How does a binder hold a helix whose surface mixes small and greasy side chains with polar ones and exposed backbone? It must fit closely while giving buried polar groups a partner. That is the problem posed by this Rhizobium protein, annotated as propeptide PepSY and peptidase M4.

The target: MMIAGSTLTLLLMVAAHSPASADADNRPRHEQDMERQRIRDDVERGVTKSLATLRQIVLARVAGQIVSTKPDREDDRLIYEFRILRDDNRMIEVEVDAASGDILEIENE

The starting nanobody: QVQLVESGGGLVQAGGSLRLSCAASGFTVSRGSFAWYRQAPGKEREWVAAIIRDGGSTKYADSVKGRFTISRDNAKNTVYLQMNSLKPEDTAVYYCYVNLEDPYWGQGTQVTVSA

Backbone model:
Amino acid sequence: MMIAGSTLTLLLMVAAHSPASADADNRPRHEQDMERQRIRDDVERGVTKSLATLRQIVLARVAGQIVSTKPDREDDRLIYEFRILRDDNRMIEVEVDAASGDILEIENE
Amino acid sequence: QVQLVESGGGLVQAGGSLRLSCAASGFTVSRGSFAWYRQAPGKEREWVAAIIRDGGSTKYADSVKGRFTISRDNAKNTVYLQMNSLKPEDTAVYYCYVNLEDPYWGQGTQVTVSA
């Protein structure tokens, strides 16, 4: 789910300002730890490629610097979304299947 | 300091072959994934081929599959692009690229394929 200007909760308020921002960061630490463990386990079993290998695949295809990396688990497959800043300041989004290393999408922003 | 120097470009007749070299210094080639890009006059720079650090697998743009081969020689610290069956459409400046923690580019070498 993409954040589209909805803001979530911080309780209390002071009427002095309006923003907040926030917010996806309230997930329990143990859920984050378990997802990281699943990813490590899958790499160890050879089910998926390591993030280091996936970064190499992506950066060999799209030259630039990775500015964000987001795993996205869709049912039975792990996809990484990389955002890459090119030297001409364009931002490129690349989606990669973590198991195969196949690049599923390259999109200019 | 990381440096990539391409060589081996030149003028060649259609149907001919050329081998480009990308000599690396300041790091060992086994630490990075390498690619070749090319840029023809008036066009955007385009990806041509890559060799991946882990496992050394290779990938190619459709326009060059079966004609071009990227390879790596760790002992000479050099990456190559063997170009066979050259066509006038392959005329471009060819750039070597490596991804280490940052991207690095060579200066480019001109390849001109005459009809």

Numbering runs sequentially along each chain rather than by an antibody scheme. All structures and changes in binding here are predictions, not measurements.

The site centres on the target's helical T53, Q56, I57, L59, A60 and R61, followed by a loop containing A63 and G64. Edits always name binder residues. Each mutant is built on and compared with the reference, the best design so far.

## Mutant 1

Q: Is Y97→K predicted to strengthen or weaken the complex?

A: Neither, and the reference stays. In CDR3, Y97 hydrogen-bonds to the target's L59 backbone and rests against A63. Lysine instead bonds to and lies along the target's Q65, but the pose changes, so it is no simple replacement.

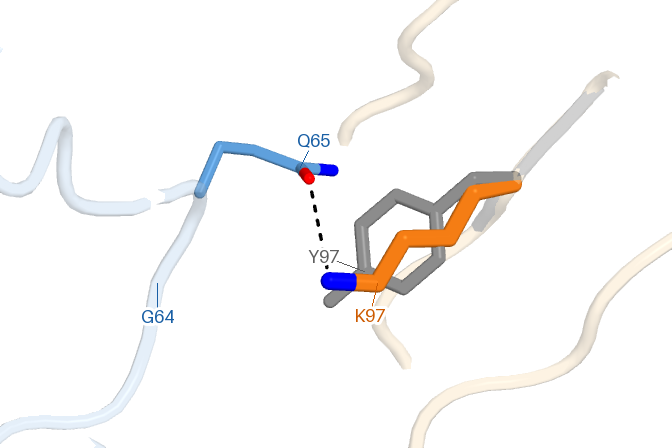
Y97→K near target G64 and Q65, with the old binder laid onto the new pose; close-ups show old side chains gray, new ones orange and target residues blue. Dashes in these pictures mark polar contacts in a single prediction; some don't hold up in repeat predictions, and the text doesn't count them.

## Mutant 2

Q: Briefly, S57→I and predicted binding?

A: It improves, and this becomes the reference. The CDR2 serine has no lasting contact, whereas isoleucine leans on the target's K49, plausibly using the greasy stem of that lysine. Elsewhere, binder K59 gains a bond to the target's G101 backbone, while Y37 and W105 let go of the target's A63.

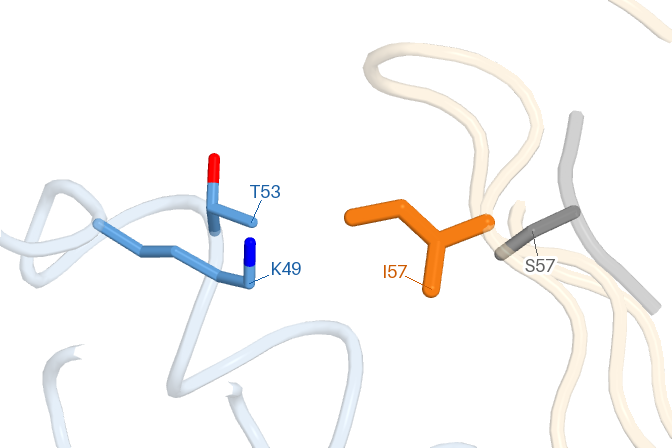
S57→I with target K49 and T53.

## Mutant 3

Q: Predicted gain, loss or no change from Y97→F?

A: Essentially no change, so tyrosine stays. Phenylalanine still covers the target's A60 and A63 but cannot bond to the L59 backbone. The ring seems to matter more than its hydroxyl.

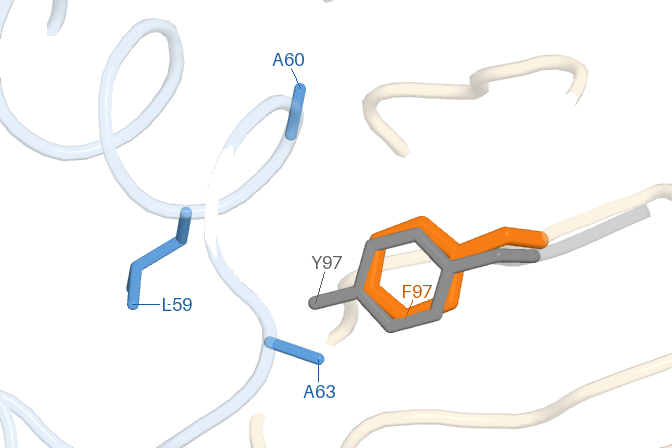
Y97→F with target L59, A60 and A63.

## Mutant 4

Q: If A50→V were made, would the binder be expected to lose grip?

A: Yes, severely. A50 in CDR2 only grazes the target's A60, and valine yields no reliable pose. Probably there is no room for a branched side chain.

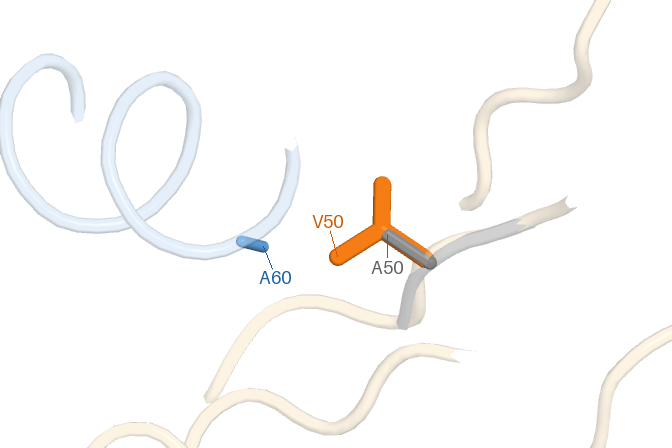
A50→V laid onto the earlier pose, with target A60.

## Mutant 5

Q: Tell me if K59→Q compromises predicted binding.

A: It doesn't; it strengthens it, and the edit is kept. The CDR2 lysine bonds to the target's S100 and G101 backbone and forms a salt bridge with its D102. Glutamine retains only the G101 bond. The contacts do not explain the gain, though a neutral amide may cost less to bury.

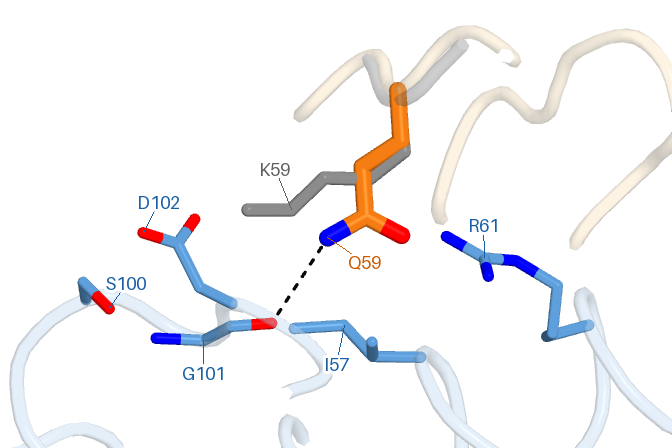
K59→Q with target I57, R61, S100, G101 and D102.

## Mutant 6

Q: Does Q59→L strengthen or weaken the modelled complex?

A: It weakens it. Leucine meets the target's I57 but cannot hydrogen-bond to the G101 backbone. Greasy contact apparently fails to repay the polar one.

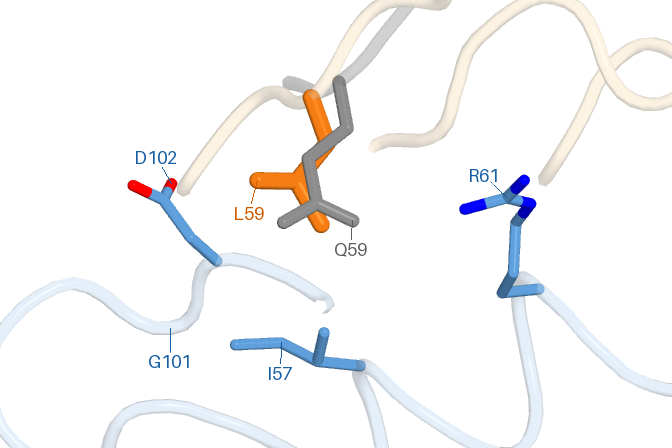
Q59→L with target I57, R61, G101 and D102.

## Mutant 7

Q: Briefly, what does Q59→G do to computed binding?

A: It impairs it greatly, leaving no trustworthy pose. Glycine removes the side chain that reaches the target's G101 and may also loosen the binder's own strand.

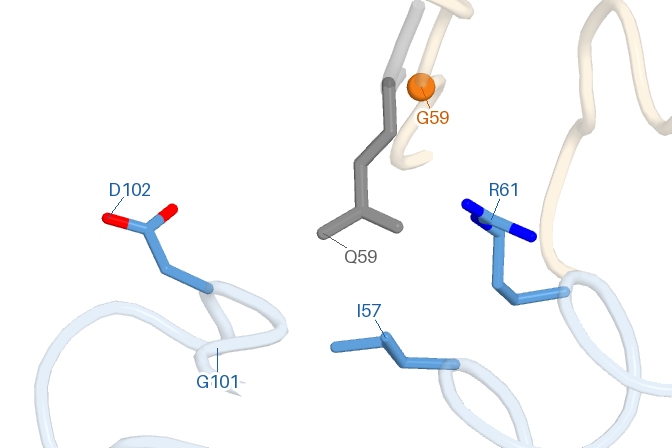
Q59→G with target I57, R61, G101 and D102.

## Mutant 8

Q: Gain, loss or no change in the prediction for S33→D?

A: Loss. S33 in CDR1 hydrogen-bonds to the target's Q56, while aspartate merely presses against it. A charge so near the helix probably sheds water without compensation.

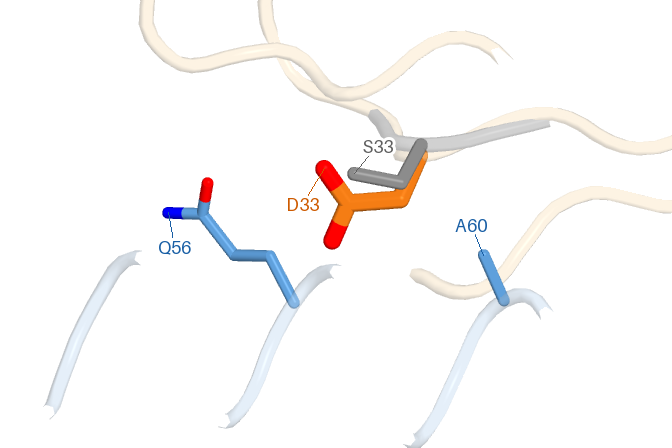
S33→D with target Q56 and A60.

## Mutant 9

Q: Would Y97→L loosen the predicted grip?

A: Yes, it would. Tyrosine spans the target's L59, A60 and A63, whereas leucine holds no steady contact, although binder N99 takes over the bond to the L59 backbone. Being hydrophobic seems insufficient without the ring's reach.

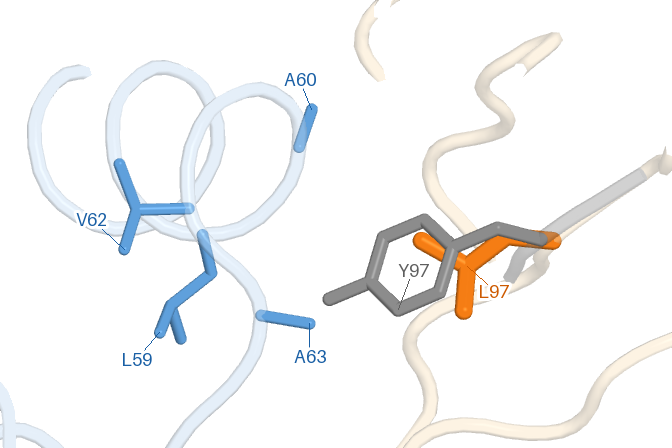
Y97→L with target L59, A60, V62 and A63.

## Mutant 10

Q: Tell me if I57→L + Y97→L compromises modelled binding.

A: Yes, it is compromised. Binder residue 57 moves from the target's K49 to the target's I57, and L97 only brushes A63. Y97→L is already unfavorable alone, so the effect of I57→L remains unclear.

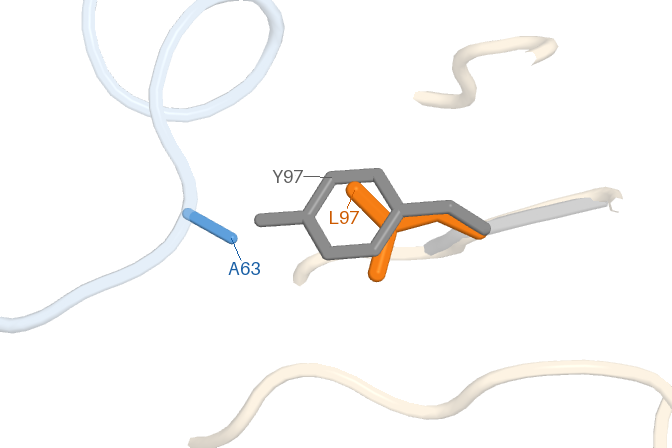
Y97→L with target A63, the old binder laid onto the new pose.

## Mutant 11

Q: Should V29→F + N99→W + P103→S strengthen or weaken the predicted complex?

A: Weaken it. Residue 29 in CDR1 stays off the target. In CDR3, tryptophan meets the target's L59 as asparagine does, and serine, like proline, only skims the loop around A63. Binder E44 gains a salt bridge to the target's R90, yet the extra bulk buys no new partner. No single edit can be blamed.

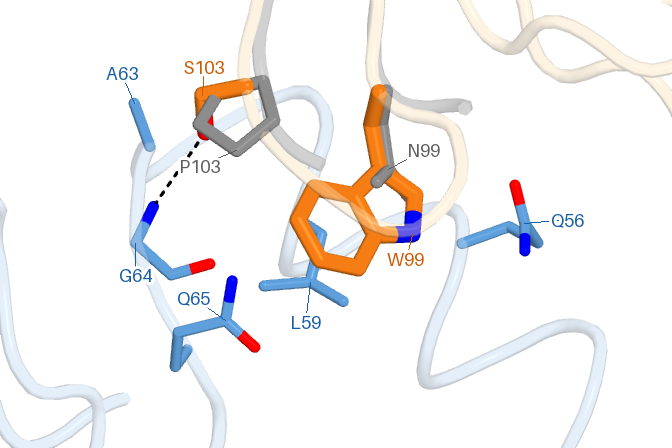
N99→W + P103→S with target Q56, L59, A63, G64 and Q65.

## Mutant 12

Q: Briefly, D54→S + I57→E + Y97→D and expected binding?

A: It is badly impaired, with no credible pose. The edits remove the CDR2 aspartate that bonds to the target's T53 and put acids where the binder covers K49 and the L59–A63 patch. Burying those charges is a plausible cause, though not isolated.

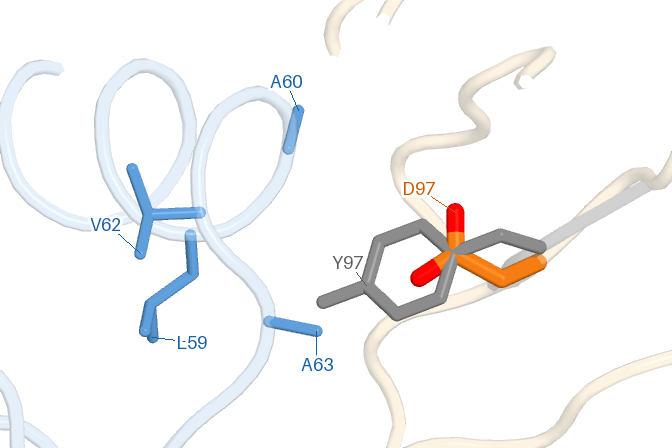
Y97→D laid onto the earlier pose, with target L59, A60, V62 and A63.

## Mutant 13

Q: Computed gain, loss or no change from Q59→T?

A: Loss. Threonine is polar but probably too short, losing the bond to the target's G101 and finding no lasting partner. Contacts gained elsewhere, including binder E44 with target R90, do not compensate.

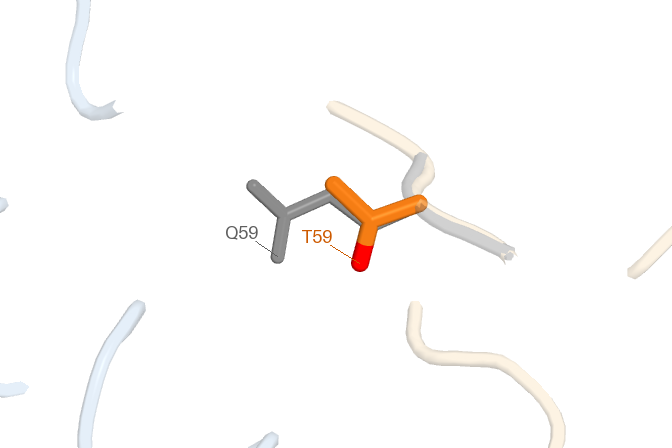
Q59→T, with the old binder laid onto the new pose and no target residue near enough to draw.

## Mutant 14

Q: With R53→K, would the modelled grip loosen?

A: No, it stays about the same, and arginine remains. Either CDR2 side chain lies against the target's Q56, suggesting that the long stem matters more than the particular charged tip.

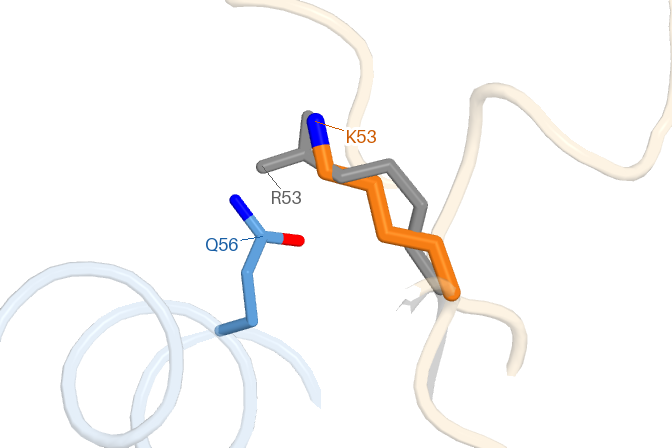
R53→K with target Q56.

## Mutant 15

Q: Tell me if I52→T + I57→S + Y97→M compromises computed binding.

A: Yes, heavily. In CDR2, T52 still meets the target's Q56 and I57, but serine gives up its K49. Methionine keeps only the target's A63 from tyrosine's contacts, and binder S33 and R53 lose their hold on Q56. Reversing the helpful S57→I probably contributes, but the edits cannot be separated.

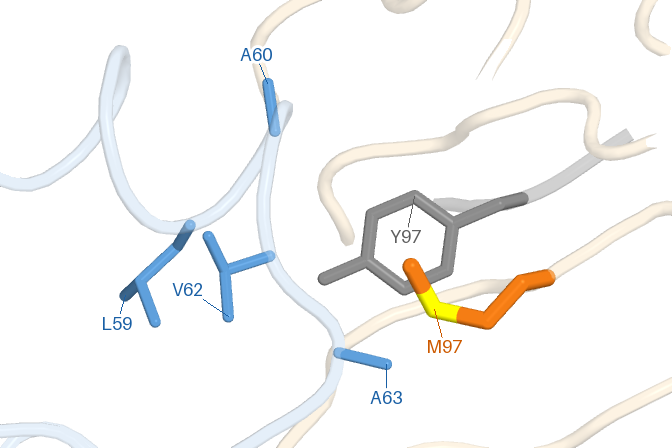
Y97→M with target L59, A60, V62 and A63.

## Mutant 16

Q: Does A50→G + N99→S + P103→K strengthen or weaken the predicted complex?

A: It strengthens it, and all three carry forward. Glycine still grazes the target's A60, and serine eases away from its L59. Lysine reaches beyond proline, lying against the target's G64 and forming a salt bridge with D87. The binder's D54 and Q59 lose their bonds to target T53 and G101. Added reach and reduced crowding may both help, but neither is tested alone.

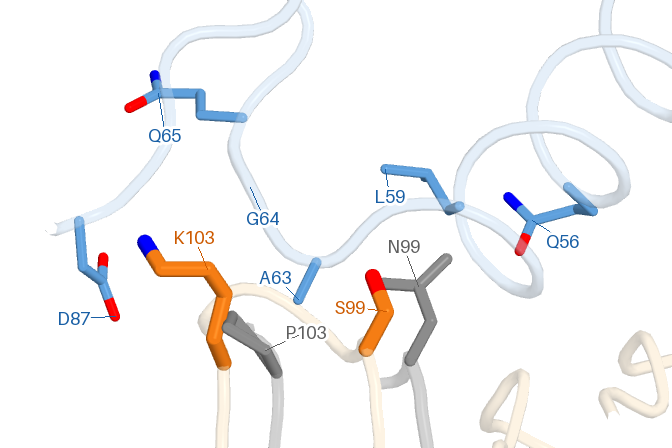
P103→K + N99→S with target Q56, L59, A63, G64, Q65 and D87.

## Mutant 17

Q: Briefly, how does F34→L affect predicted binding?

A: It impairs it. Both residues at this CDR1 position scarcely meet the target's A60, while neighboring S33 shifts its bond from the target's Q56 side chain to the backbone. The effect may be indirect, through the loop's support.

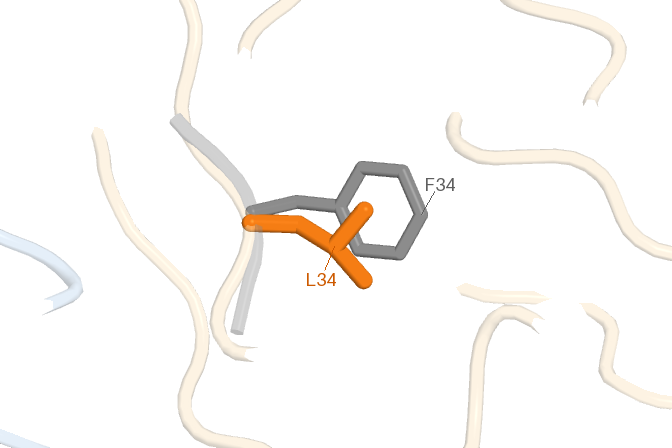
F34→L, with no target residue near enough to draw.

## Mutant 18

Q: Modelled gain, loss or no change from S33→A + F34→M?

A: Gain, and both are kept. Alanine gives up serine's hydroxyl bond but nestles against the target's L59 and A60, while the backbones of binder residues 31, 33 and 53 bond to Q56. Methionine remains marginal to the interface. Binder K103 trades its D87 salt bridge for a bond to the target's G64 backbone. The pair may seat CDR1 more closely, though the credit cannot be divided.

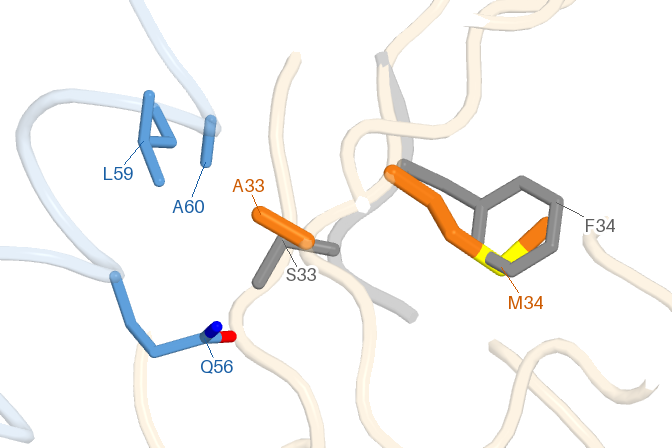
S33→A + F34→M with target Q56, L59 and A60.

## Mutant 19

Q: If I51→L were made, would the expected grip loosen?

A: Yes, so isoleucine stays. Either CDR2 residue hardly contacts the target's A60, yet the bonds from binder R31 to target Q56 and binder K103 to target G64 disappear. The altered branching may shift the loops.

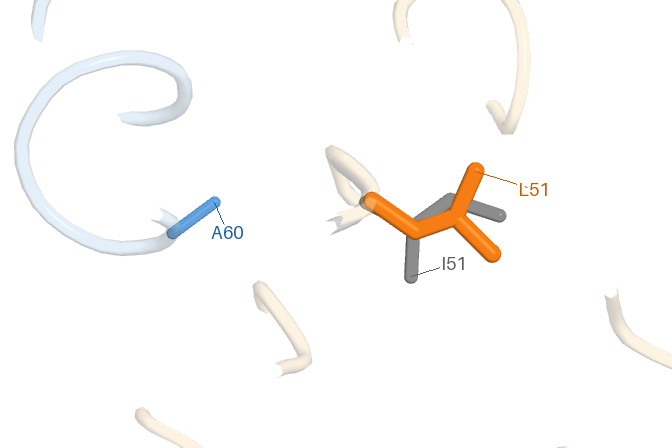
I51→L with target A60.

## What the target asks of a binder

The best design is mutant 18, predicted to bind far better than the start. It carries S33→A + F34→M + A50→G + S57→I + K59→Q + N99→S + P103→K.

Its sequence: QVQLVESGGGLVQAGGSLRLSCAASGFTVSRGAMAWYRQAPGKEREWVAGIIRDGGITQYADSVKGRFTISRDNAKNTVYLQMNSLKPEDTAVYYCYVSLEDKYWGQGTQVTVSA

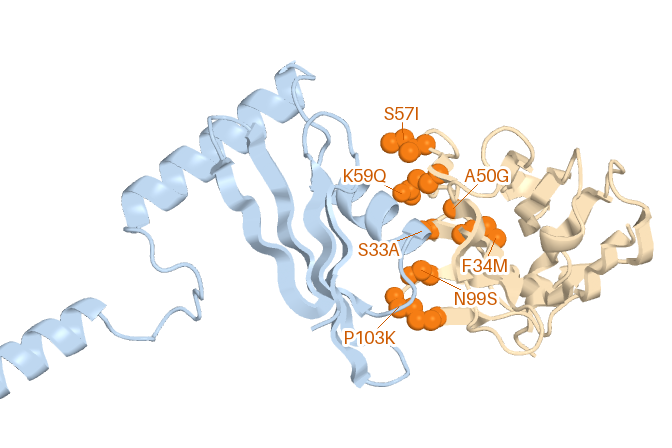
The final complex, target pale blue and binder pale orange, with side chains that differ from the start as orange spheres.

The predictions favor a close fit around the helix, with small binder residues at 33 and 50 facing the target's A60 and backbone groups bonding to its Q56. Binder I52 and I57 supply hydrophobic cover for the target's I57, with binder I57 also reaching K49. Arginine or lysine suits binder position 53. Glutamine is the best residue tried at 59, where it ends up bonded to the target's I57 backbone.

Toward the target's A63–Q65 stretch, the models favor an aromatic ring at binder 97 and, within a combined edit, lysine at 103. Framework Y37 and W105 hold the target's A63, while W47 engages its A60 and R61.

They disfavor valine at binder 50, aspartate at 33, short or greasy replacements at 59, and leucine at 97. Leucine at 34 or 51 also lowers predicted binding, so even positions at the fringe of the interface deserve care.